Our target is a DUF3211 domain-containing protein from Sulfolobaceae.

Its sequence is: MLVEKDVRISHEWNAIIEILSDPYFTLPRLFPPIKKVNRNGESFECEGKFVGMRFTMRGNIYRSTDLITFIFSLRAGGGLGNGKLMINSESEVLKLIFSYEGWMNRFSKTFFMSKWFDNFAKNLNEEIRLERIRRKI

We start from this 90-residue minibinder: SEEEVAKLKEDIADHAQAVSELKDYRAFLKRFIRKTKRELKEAREAGSSGKRIRKLEDELEGAKEYLARTKRLLKKFKRKLKETKERLAQ

Computed backbone of the complex, before any changes:
């Protein structure tokens, strides 16, 4: 699956890149079933539960002047999945591009991944505002 | 012990989350099935191609199978939630 969404943003890119490239901020907000995040440099590992099934996620974060990319794999039971989140800055708009394939069947993959992505995008401005207050930036 | 109570509370939260997730998925599958049944009826009445009709039939069968699985899982996690709450109340 591949989904795209443009979010009009009211925050400076310097603040956005610091907050959104932080897996402790972004991953649990994008994937509410995530319960723990551990960062090691540009790598991360996550653990969570979805419909009672434990899963793990492992990935890397890449940053450039106007792009943040999360690339990850997910393991649940004997199943594997792969995903990518790209966050591209274009003036006053963030272009969010999310892709995912594998583990979930086509009905649950489309429903849950789209629902989580839509909620992430919908709440993004307010969540960044609150995080900037917390970080004093 | 405080550790046993904390574990039970964590299990309750996990089971409640699973129940909530499964209820949302059940509602989605029910809506998808209704939509697909309507589209299949319309396609048959319009004399649509056999390929189009078979595609809709396959989508409907798949969604019904996942709805049945979702209902079974929902019963399972509702039972787990009740049992875990009873253990905490001891």

The structures and effects on binding are all computed, not measured, and reflect how a structure prediction model judges the interface.

Our first variant is Phe28Ile, in the binder's first helix, where the phenylalanine rests against the target's Phe107 and Phe111. Predicted affinity falls sharply. The model can no longer place the binder with confidence, so we have no new contacts to read. A short, branched side chain probably cannot cover those two rings as an aromatic one does.

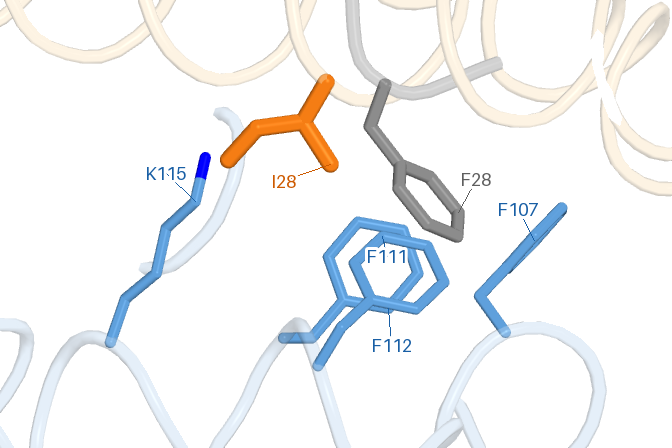
Phe28Ile, with the old side chain in gray, the new one in orange, and target residues Phe107, Phe111, Phe112 and Lys115 in blue. The close-ups each come from a single predicted structure, whose polar contacts are dashed; the text follows the consensus of the predictions, so the two can differ.

Back on the starting design, Phe28Asp swaps the same ring for a small acid. This variant is predicted to bind far worse, and its position on the target is uncertain. Burying a charge against two phenylalanines would likely be costly.

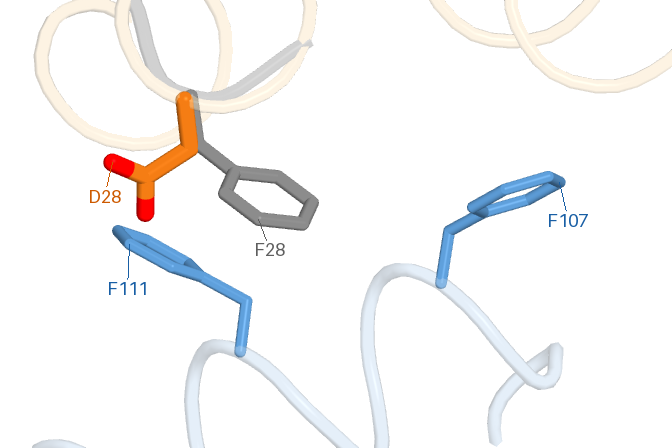
Phe28Asp, laid onto the earlier design's pose beside target Phe107 and Phe111.

Phe28Gln offers those target rings a longer, neutral side chain. It is far inferior by the score, again without a reliable pose. Charge alone, then, seems not to be the problem: all three replacements give up a broad aromatic surface.

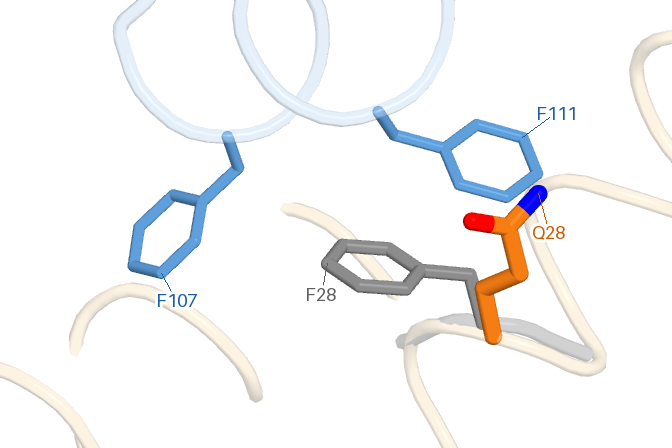
Phe28Gln, superimposed on the earlier pose, with target Phe107 and Phe111.

One residue along, Leu29Ser replaces a leucine that touches the target's Phe107. The substitution is predicted to destabilize the complex severely. No convincing arrangement emerges, presumably because serine is too small and polar to help enclose that ring.

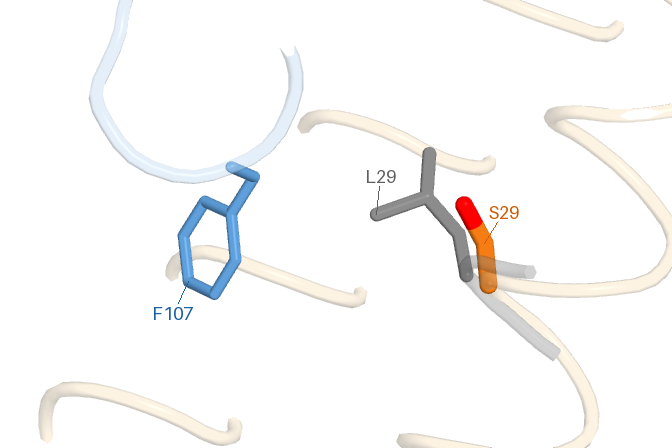
Leu29Ser, laid onto the earlier pose next to target Phe107.

With Phe28Trp, the binder's ring against target Phe107 and Phe111 becomes an indole. Predicted affinity rises greatly. Tryptophan keeps both contacts and also reaches the target's Thr110, so its wider face plausibly covers more of this helix. Elsewhere, binder Tyr25 meets target Phe111, and binder Glu21 trades its contacts with target Phe50 and Val51 for a salt bridge to Lys115. Binder Gln17 loses a hydrogen bond to the backbone of target Lys49. This variant becomes the working design.

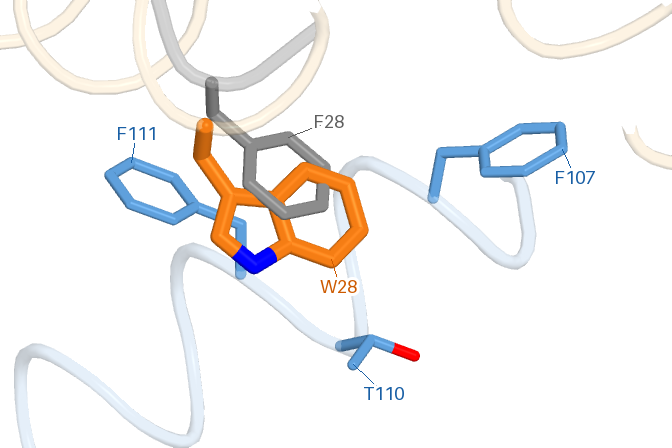
Phe28Trp with target Phe107, Thr110 and Phe111.

On that background, Leu29Val shortens the leucine lying against target Phe107 while keeping it hydrophobic. The result is a much poorer predicted binder, which the model cannot dock confidently. Taken with serine, this suggests that position 29 needs leucine's reach as well as its greasiness.

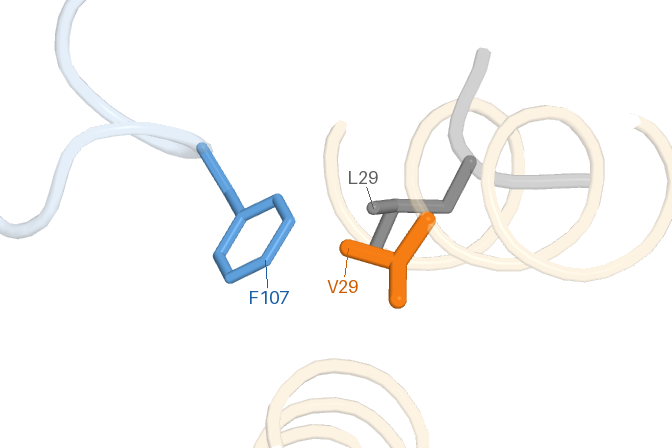
Leu29Val beside target Phe107.

Now to the binder's second helix, where Gly62Phe replaces a glycine that only grazes target Phe107. Predicted affinity falls. The new ring does settle against Phe107, but binder Glu21 loses its salt bridge to target Lys115. The bulk may disturb how the binder sits, though the contacts leave the cause open.

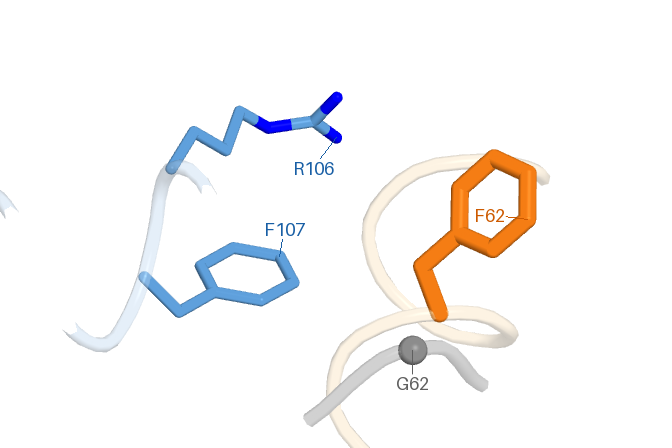
Gly62Phe with target Arg106 and Phe107.

Asp58Asn, a turn earlier, removes the charge from a residue in marginal contact with target Arg106. Predicted binding is essentially unchanged. Asparagine stays just as peripheral, which may be why the charge matters little, while binder Glu21 exchanges target Lys115 for Phe50. We keep the aspartate.

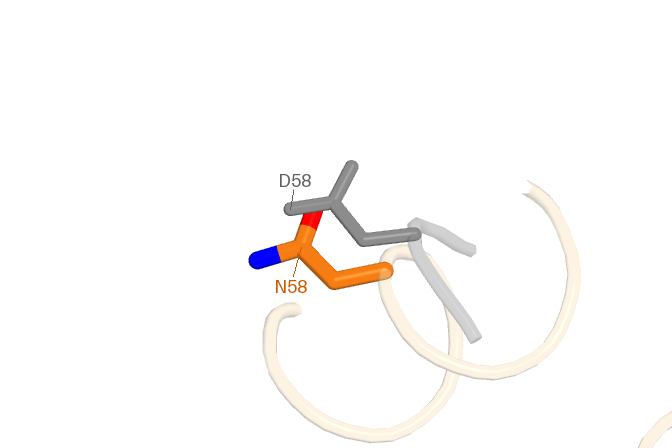
Asp58Asn, with no target residue near enough to be drawn.

In the first helix, Asp24Glu lengthens an acid that leans on target Phe111 and pairs with Lys115. By the score, the two designs are about level. Glutamate makes both interactions too, so either length appears to serve. Binder Asp14 gains packing against target Lys49, and binder Glu21 leaves Lys115 for the target's Phe50 and Val51. The working design retains Asp24.

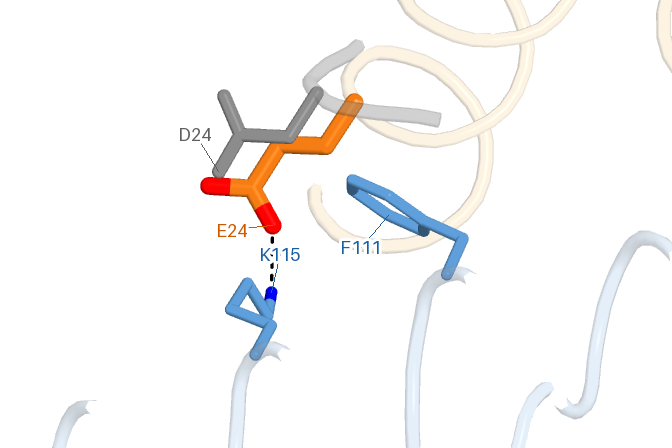
Asp24Glu with target Phe111 and Lys115.

Next door is Tyr25Trp. The tyrosine nestles among target Phe107, Ser108, Phe111 and Phe112, and hydrogen-bonds to the Ser108 backbone. Predicted affinity drops steeply, and we get no trustworthy pose. This site is probably too enclosed for an indole, which also lacks tyrosine's hydroxyl.

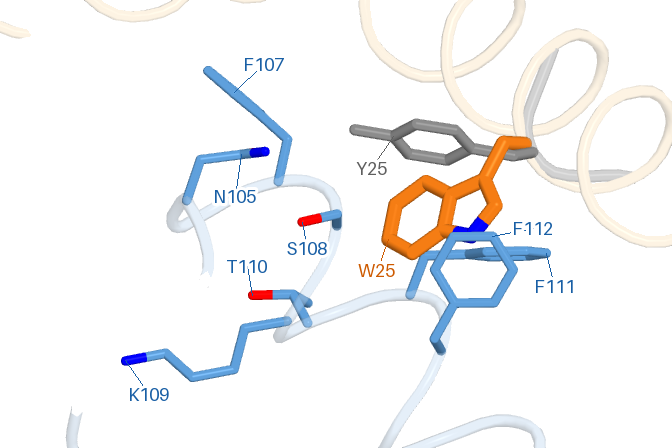
Tyr25Trp, laid onto the earlier pose, with target residues including Phe107, Ser108, Phe111 and Phe112.

Glu59Tyr changes a second-helix glutamate that just brushes target Arg106 and Phe107. The variant is predicted to bind worse. Yet the tyrosine lies against Arg106, and binder Tyr25 gains a hydrogen bond to target Ser108. These contacts do not explain the decline, and we keep Glu59.

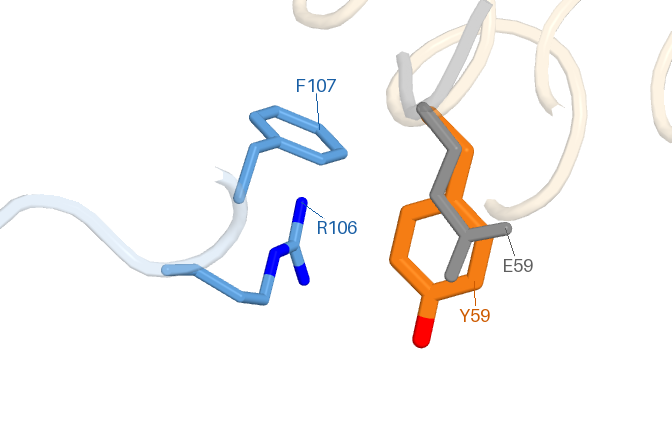
Glu59Tyr near target Arg106 and Phe107.

Further along that helix, Tyr66Ser removes a ring that contacts target Asn105 and Phe107. Predicted affinity holds about steady. Serine has no lasting contact with the target, and the binder shifts: its Glu21 reaches target Trp116 and its Leu22 reaches Phe107, while its Trp28 and Leu29 leave Phe107, and Trp28 also leaves Thr110. The gains may offset the losses. The substitution is not carried forward.

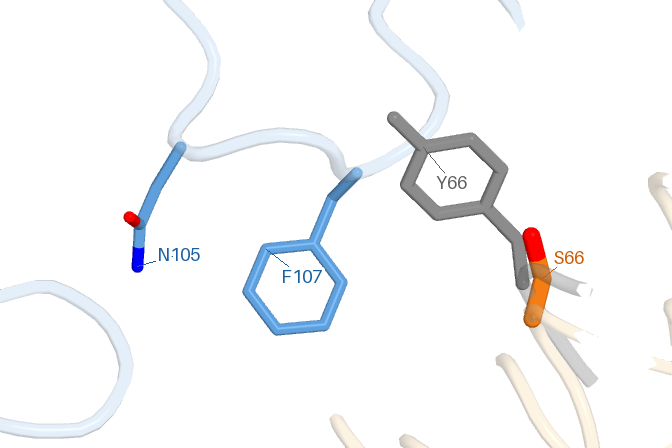
Tyr66Ser with target Asn105 and Phe107.

Tyr66Glu puts an acid in place of that same ring beside target Asn105 and Phe107. It is predicted to stabilize the complex. Glutamate hydrogen-bonds to Asn105 and still touches Phe107. It seems to supply a well-placed polar partner along with the length that serine lacks. Glu66 joins Trp28 in the working design.

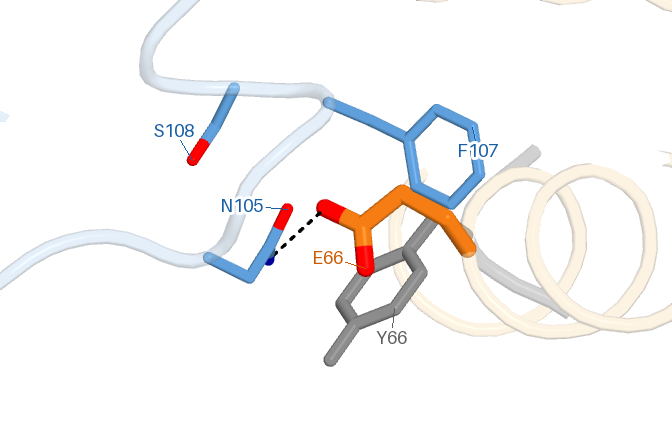
Tyr66Glu with target Asn105, Phe107 and Ser108.

Glu59Asp shortens the acid at the fringe of target Arg106 and Phe107. This variant is neither clearly superior nor inferior by the score. Aspartate does form a salt bridge with Arg106, but such a pair at the edge of an interface may barely repay the cost of displacing water. Glu59 stays.

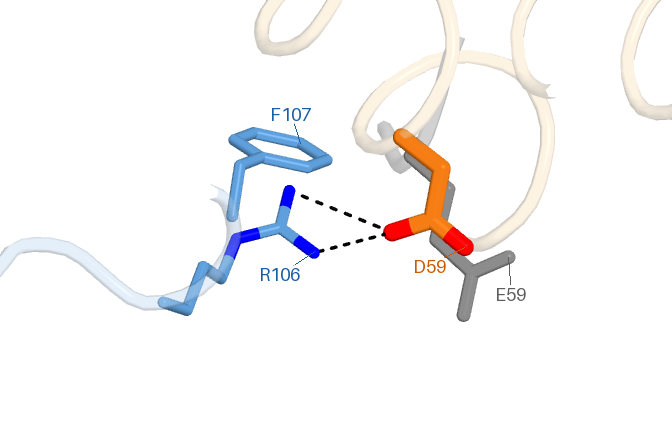
Glu59Asp beside target Arg106 and Phe107.

Returning to the first helix, Glu21Tyr replaces a glutamate that, in the working design, rests on target Phe112. We get a better predicted binder. Tyrosine keeps Phe112 and adds the target's Pro33, Phe50 and Val51. Those neighbors are nonpolar, so a ring likely suits them better than a carboxylate does. We carry Tyr21 forward.

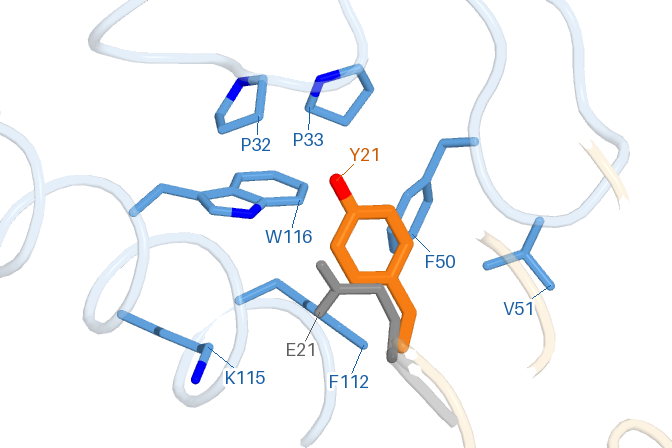
Glu21Tyr among target residues including Pro33, Phe50, Val51 and Phe112.

Tyr21Gln exchanges that ring, with its contacts to target Pro33, Phe50, Val51 and Phe112, for a neutral amide. Predicted affinity falls. Glutamine holds on to Phe50 and Phe112 but loses Pro33 and Val51. Tyrosine's advantage therefore appears to involve filling this site, beyond simply removing a charge.

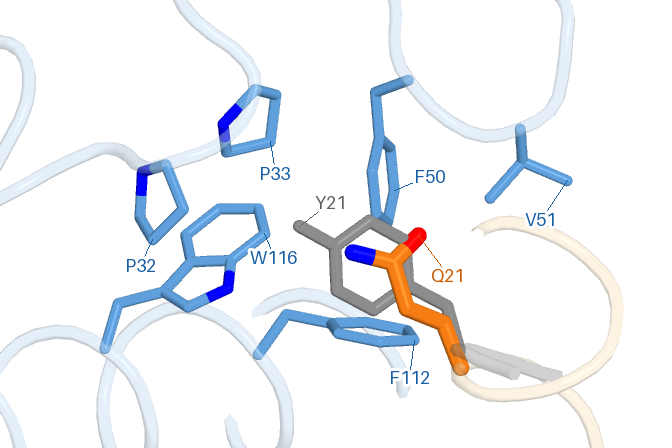
Tyr21Gln with target residues including Pro33, Phe50, Val51 and Phe112.

The best design of the series thus combines Glu21Tyr, Phe28Trp and Tyr66Glu. It is predicted to bind far better than the starting design, and its interface is modelled with confidence.

Its sequence is: SEEEVAKLKEDIADHAQAVSYLKDYRAWLKRFIRKTKRELKEAREAGSSGKRIRKLEDELEGAKEELARTKRLLKKFKRKLKETKERLAQ

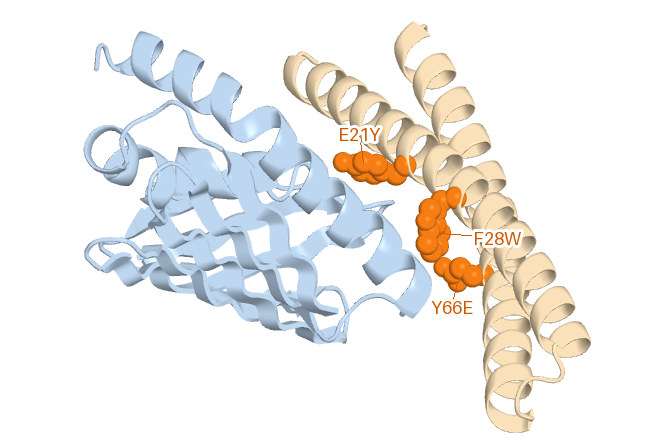
The whole final complex, with the target in pale blue, the binder in pale orange, and side chains that differ from the start as orange spheres.

So what does this target want from a binder? Above all, the predictions favor close hydrophobic cover for its helix bearing Phe107, Phe111 and Phe112. On the binder, that means a broad aromatic at position 28, with tryptophan the best of those tried, together with tyrosine at 25 and leucine at 29. Binder Phe32 and Ala63 also surround Phe107. A tyrosine at 21 links that helix to the target's Pro33, Phe50 and Val51, and binder Ala18, Leu22 and Phe77, not varied here, also contact Val51.

Around this core, the predictions favor glutamate at binder position 66 for target Asn105, and accept either acid at 24 for target Lys115. Binder Glu10 and Asp14 pair with target Lys35, and Asp14 with Lys49 as well. The predictions argue against smaller, nonaromatic residues at 28, shorter ones at 29, tryptophan at 25, glutamate or glutamine at 21, and the rings tried at 59 and 62. An added contact is no guarantee of better predicted binding: the side chain has to suit the size and chemistry of its site.